The binder covers a surface where the N-terminal stretch and C-terminal tail of its target lie near a few strand and loop residues from the middle of the chain. That target is an IPExxxVDY family protein from Bacteroidota, possibly a single domain of it. All structures and binding outcomes here come from calculation, and none has been measured.

Target sequence: MSNHFTLEELELEYPIIYGVSTPLRHIKLGFEIECHPDFLVEFHEDIESYVGKSAHTSFLITYLEDKTQLLVIRNKGTKSLFYPRYKKVDYLLCAIGEDELNPEIIKIITKLKGISICFALDKPQQKEILNFSQLQ

Starting design, a helical minibinder of 68 residues: MSRQEERRERYLRGLAALRAYARQNGISTAEVDEIEALADRDHFKFLRLAFILLKRWAENEGFRRFLQ

Every edit is made in the binder. Each trial is compared with the reference, the best design so far, which at first is the starting design.

## Trial 1: position 51

Problem: The starting design has no reliable placement on the target, so its contacts are unknown. What does F51->Y, in helix 3, do?

Solution: The added hydroxyl is predicted to impair binding. The placement stays uncertain, so contacts offer no explanation.

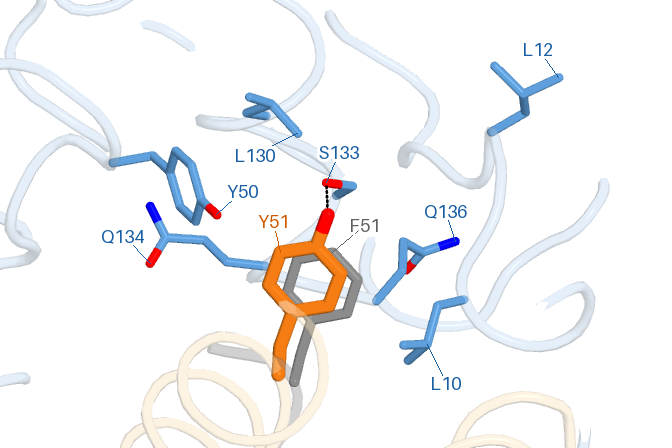
F51->Y near target L10, L12 and L130, with the old side chain gray, the new one orange and target residues blue. These views use one predicted model apiece and draw its polar contacts as dashes; a bond that most other predictions lack is treated as absent in the text.

## Trial 2: positions 22, 47, 52 and 58

Problem: Still without known contacts, how does the design respond to A22->H + L47->N + I52->L + A58->L, the first in helix 1 and the rest in helix 3?

Solution: The modelled interaction gets stronger, and this becomes the reference. A defined pose appears: N47 hydrogen-bonds to the backbone of target Q136, L52 rests against target Y50 and Q134, and L58 meets target L7 and L10. H22 makes no lasting contact. Helix 3 plausibly gains both polar and nonpolar anchors, though no single edit can take the credit.

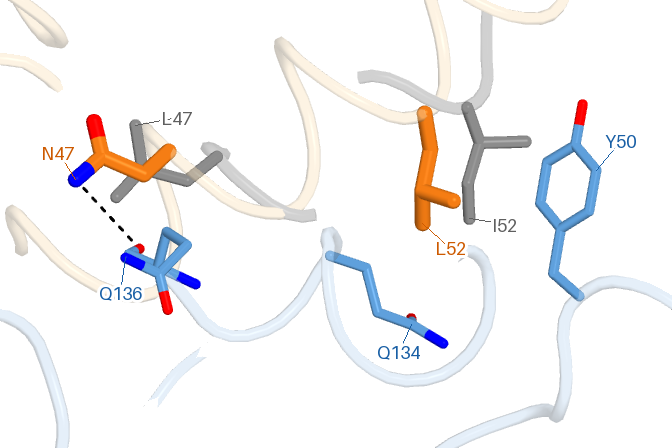
I52->L and L47->N with target Y50, Q134 and Q136.

## Trial 3: positions 13, 17 and 45

Problem: In helix 1, R13 forms a salt bridge with target E9 and A17 grazes target F5. K45 in helix 3 just reaches target E45. What follows from R13->H + A17->V + K45->N?

Solution: The variant is expected to be a much weaker binder, with no dependable pose. Losing two positive charges near glutamates may contribute, as may the bulkier valine.

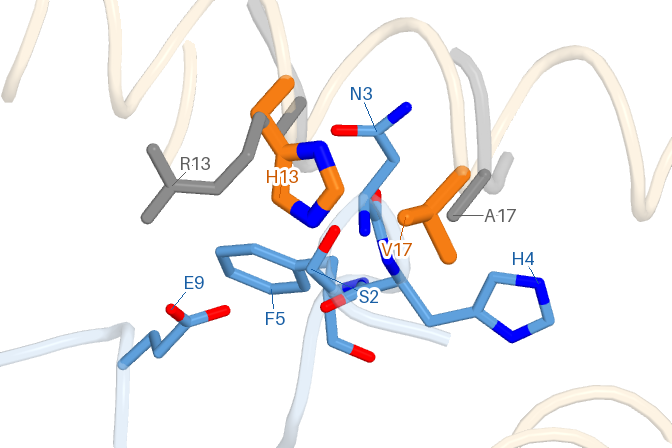
R13->H and A17->V, laid onto the reference pose, near target N3, F5 and E9.

## Trial 4: position 48

Problem: R48, in helix 3, pairs with target E45 and lies against target I47 and Q134. How does R48->Q fare?

Solution: It is disfavored by the calculation, and the pose becomes uncertain. Glutamine cannot form the salt bridge, which this reference may depend on.

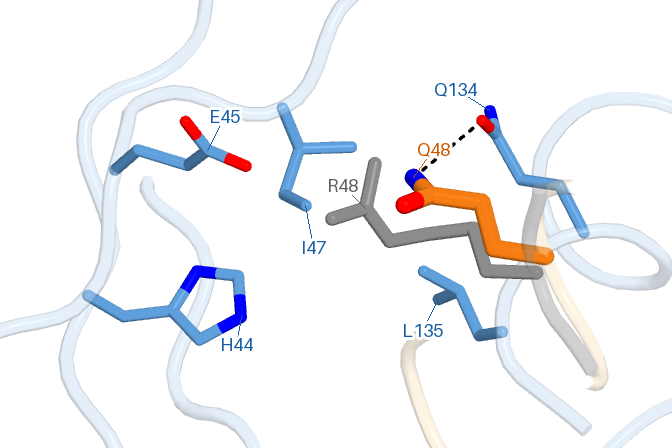
R48->Q near target E45, I47 and Q134.

## Trial 5: position 52

Problem: L52 touches target Y50 and Q134. What is the effect of L52->R?

Solution: The edit is predicted to be deleterious, leaving no clear placement. A compact nonpolar group probably suits the tyrosine ring here better than a long, charged chain.

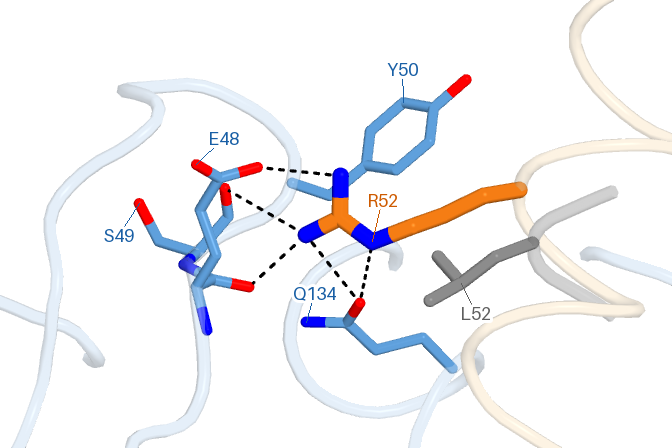
L52->R beside target Y50 and Q134.

## Trial 6: positions 48, 55 and 67

Problem: Along helix 3, R48 bridges to target E45, K55 leans on target L10 and Y50, and L67 touches target F5. What does R48->Q + K55->I + L67->M bring?

Solution: The set is predicted to improve binding and becomes the reference. Q48 hydrogen-bonds to target Q134, I55 adds target L130 to the lysine's partners, and M67 has no persistent contact. Binder R10 gains a salt bridge to target E11 and a hydrogen bond to the backbone of target L10, while binder R13 lets go of target E9.

Since R48->Q alone was disfavored, its effect seems to depend on context. Isoleucine in place of a charge among nonpolar residues is a plausible source of the gain, but it is not tested alone.

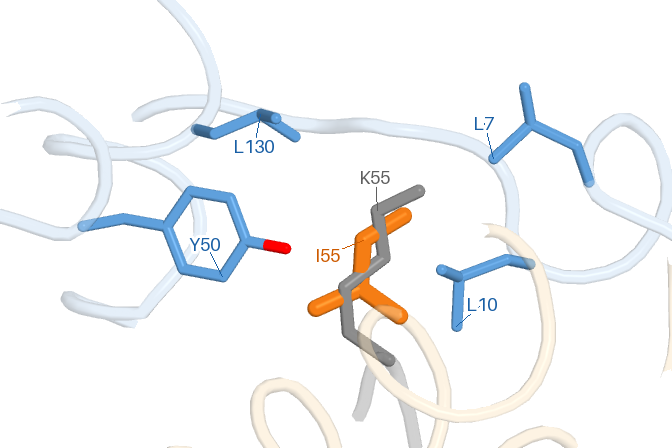
K55->I among target L7, L10, Y50 and L130.

## Trial 7: positions 4, 48 and 58

Problem: Q4, in helix 1, hydrogen-bonds to the backbone of target G97, Q48 bonds to target Q134, and L58 contacts target F5, T6, L7 and L10. How does Q4->R + Q48->R + L58->F compare?

Solution: The modelled interaction gets weaker. R4 bonds to the backbone of target I96, R48 regains target E45, and F58 keeps the leucine's partners. Binder R13 recovers its salt bridge, but binder R10 loses its backbone bond, and binder A17 and A20 leave target N3. A shift of helix 1 may outweigh the restored charge pairs.

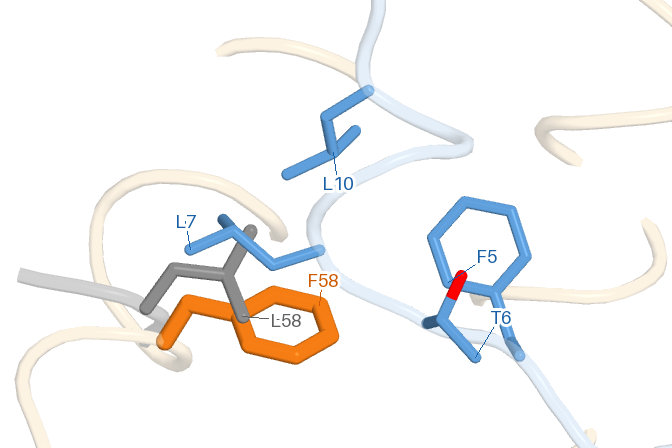
L58->F with target F5, T6, L7 and L10.

## Trial 8: position 13

Problem: R13 now only brushes target F5. What happens with R13->Y?

Solution: Tyrosine is strongly disfavored by the calculation, and the pose is no longer trustworthy. So faint a contact does not explain this, though the arginine's charge may matter near the target's acidic N-terminal stretch.

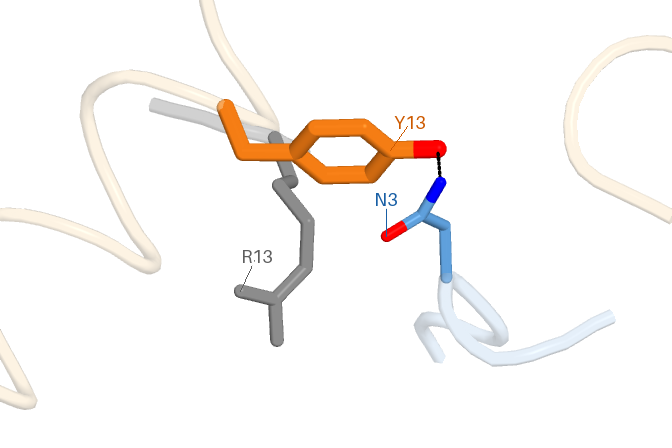
R13->Y with target N3.

## Trial 9: positions 51, 56, 58 and 59

Problem: F51 sits among target L10, L12, L130, S133 and Q134, and L58 covers target F5, T6, L7 and L10. R56 skims target Y50, while E59 hydrogen-bonds to it and pairs with target K127. What comes of F51->M + R56->P + L58->A + E59->L?

Solution: Together they are predicted to impair binding severely, and no pose is well supported. Lost nonpolar bulk, lost polar bonds and a helix-breaking proline could each be responsible.

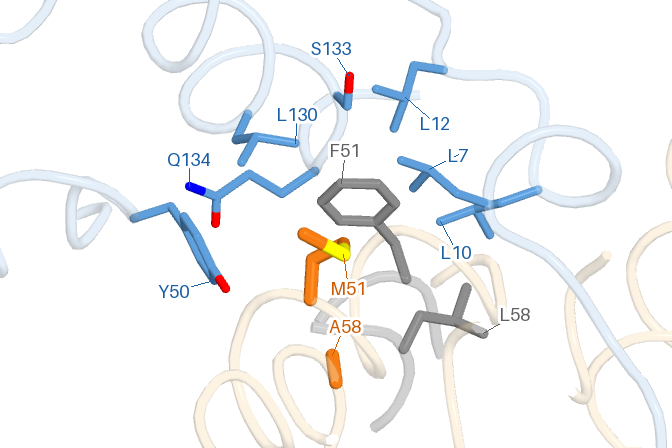
F51->M and L58->A, laid onto the reference pose, near target L7, L10, L12 and L130.

## Trial 10: positions 3, 13, 21 and 66

Problem: In helix 1, R3 forms a salt bridge with target D99, while R13 and Y21 lightly touch target F5 and N3, respectively. F66 in helix 3 has no regular partner. What does R3->Y + R13->Y + Y21->H + F66->M do?

Solution: A far weaker binder is expected, without a settled placement. R13->Y was already strongly disfavored alone, so the cost of the other edits, including the loss of charge at position 3, cannot be judged.

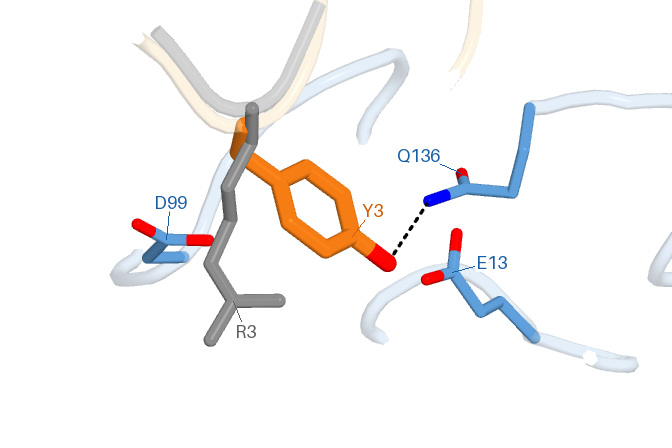
R3->Y near target E13, D99 and Q136.

## Trial 11: position 51

Problem: The ring of F51 contacts target L10, L12, L130, S133 and Q134. How does F51->Q fare?

Solution: The modelled interaction gets much weaker, and the pose is unresolved. A polar amide is probably a poor match for three leucines.

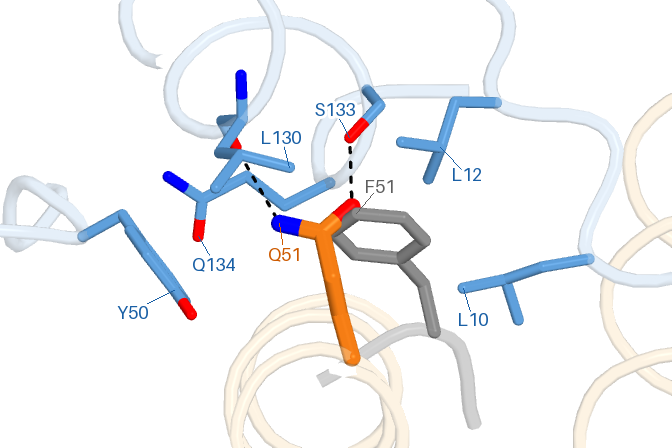
F51->Q among target L10, L12, L130 and Q134.

## Trial 12: position 51

Problem: In the same leucine-lined site, what is the effect of F51->W?

Solution: Tryptophan is predicted to be highly deleterious, with no credible pose. Aromatic character is apparently not enough, and the double ring may be too large.

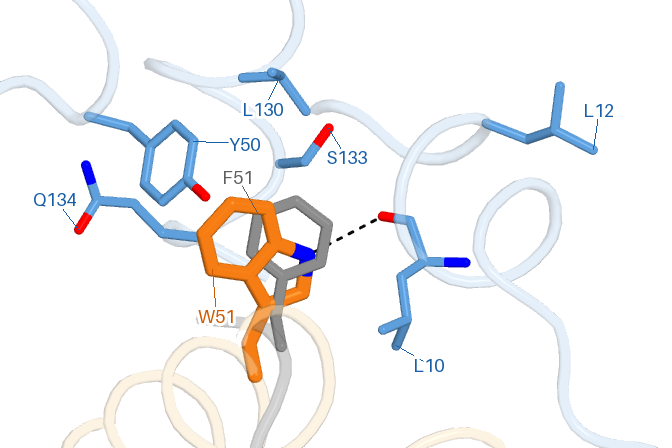
F51->W among target L10, L12, L130 and S133.

## Trial 13: positions 7, 44, 52 and 66

Problem: R7, in helix 1, pairs with target E13 and touches target Q136. In helix 3, F44 lies on target I96 and L135, L52 on target Y50 and Q134, and F66 has no lasting partner. What follows from R7->Q + F44->V + L52->N + F66->Y?

Solution: The calculation heavily disfavors the set and cannot place it reliably. It removes a charge, shrinks one nonpolar contact residue and makes another polar, any of which could matter.

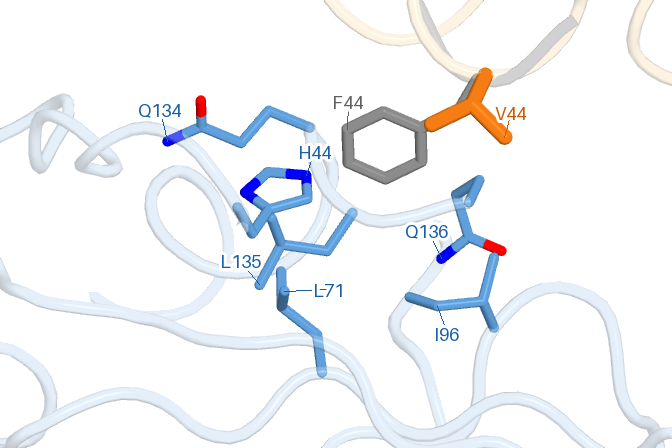
F44->V, laid onto the reference pose, near target L71, I96 and L135.

## Trial 14: position 58

Problem: L58 spans target F5, T6, L7 and L10. What does L58->A do by itself?

Solution: It is predicted to impair binding, although a pose remains. Alanine hardly reaches target L7, and binder R10 and F51 both lose interactions with target L10. Leucine's bulk probably helps hold the target's N-terminal stretch against neighboring binder residues too.

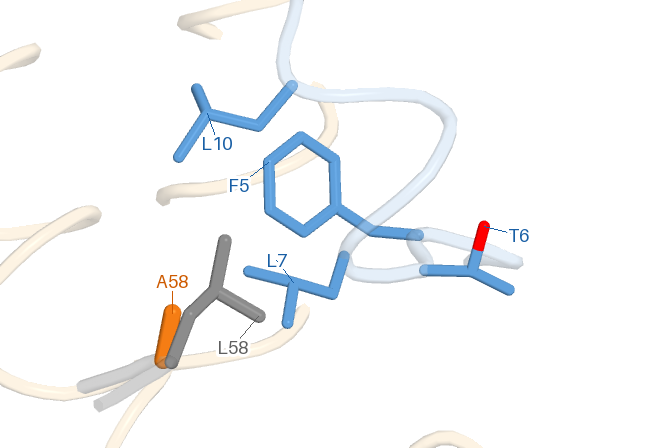
L58->A with target F5, T6, L7 and L10.

## Trial 15: position 17

Problem: A17 sits against target N3. How does the design respond to A17->D?

Solution: This is expected to be a much weaker binder, and its placement is in doubt. The spot may have room only for a small, uncharged side chain, which would also fit the earlier set containing valine.

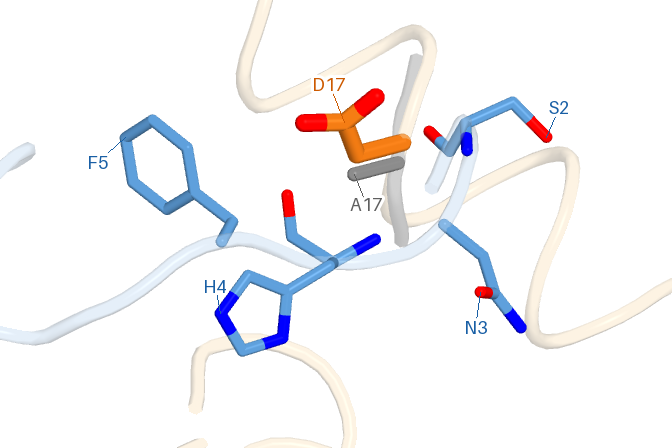
A17->D, laid onto the reference pose, near target S2, N3, H4 and F5.

## Trial 16: position 45

Problem: Binder K45 now forms a salt bridge with target E45. What comes of K45->H?

Solution: A large impairment of binding is predicted, with no firm pose. Histidine is shorter and mostly neutral, so it probably cannot maintain the charge pair.

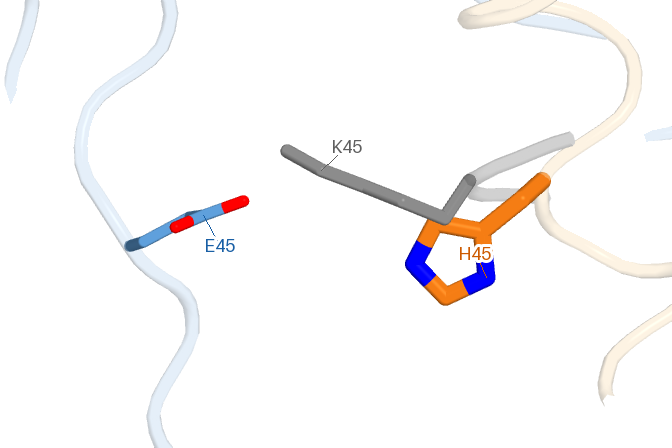
K45->H, laid onto the reference pose, with target E45.

## Trial 17: position 51

Problem: F51 reaches three target leucines as well as target S133 and Q134. How does F51->L compare?

Solution: The modelled interaction gets far weaker. L51 keeps target S133 and Q134 but misses all three leucines, and binder L52 loses target Q134. Across the variants tried, the site seems to need phenylalanine's particular reach and flat, nonpolar shape.

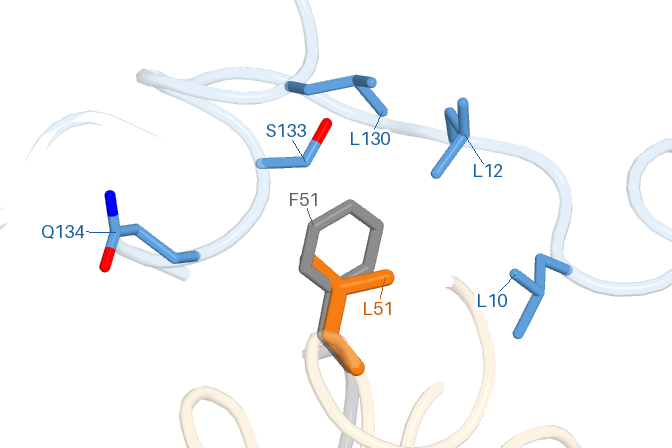
L51 after the F51->L edit, with target L10, L12, L130, S133 and Q134.

## Trial 18: position 4

Problem: Q4 hydrogen-bonds to the backbone of target G97. What is the effect of Q4->S?

Solution: The edit is predicted to be highly beneficial and becomes the reference. Serine makes no sustained contact with the target, so its contacts do not explain the gain. A shorter side chain might let helix 1 settle more easily.

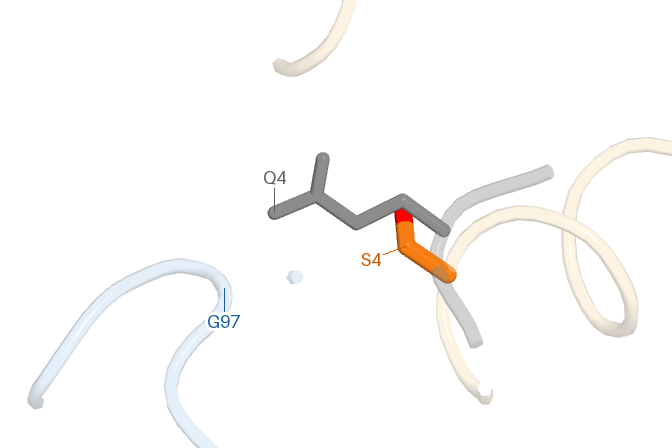
Q4->S near target G97.

## What this target wants from a binder

The best design comes from trial 18 and carries Q4->S + A22->H + L47->N + R48->Q + I52->L + K55->I + A58->L + L67->M. It has a well-defined modelled interface and is expected to be a much stronger binder than the start.

Final design: MSRSEERRERYLRGLAALRAYHRQNGISTAEVDEIEALADRDHFKFNQLAFLLLIRWLENEGFRRFMQ

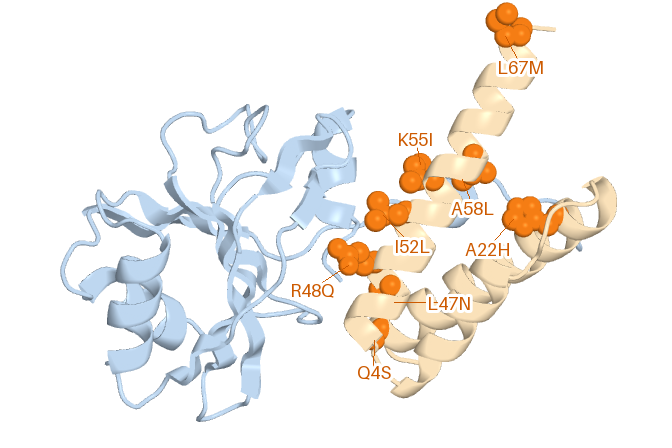
The final complex, with the target pale blue, the binder pale orange and side chains that differ from the start as orange spheres.

The predictions favor a nonpolar face on helix 3. At its center, F51 meets target L10, L12 and L130. Binder L52 and I55 lie against target Y50, L58 covers target F5 through L7 and L10, and F44 reaches target I96 and L135.

Around this face, the favored design uses amides at binder positions 47 and 48 to bond with target Q136 and Q134, though glutamine at 48 is favored only alongside other edits. Binder E59 bonds to target Y50. Positive charges face the target's acids: binder K45 pairs with target E45, and binder R3, R7 and R10 with target D99, E11 and E13. Of these, only K45 is tested alone. The predictions also favor keeping R13, and small side chains at binder positions 4 and 17.

They argue against any tested replacement of F51, alanine at 58, arginine at 52, aspartate at 17, histidine at 45 and tyrosine at 13.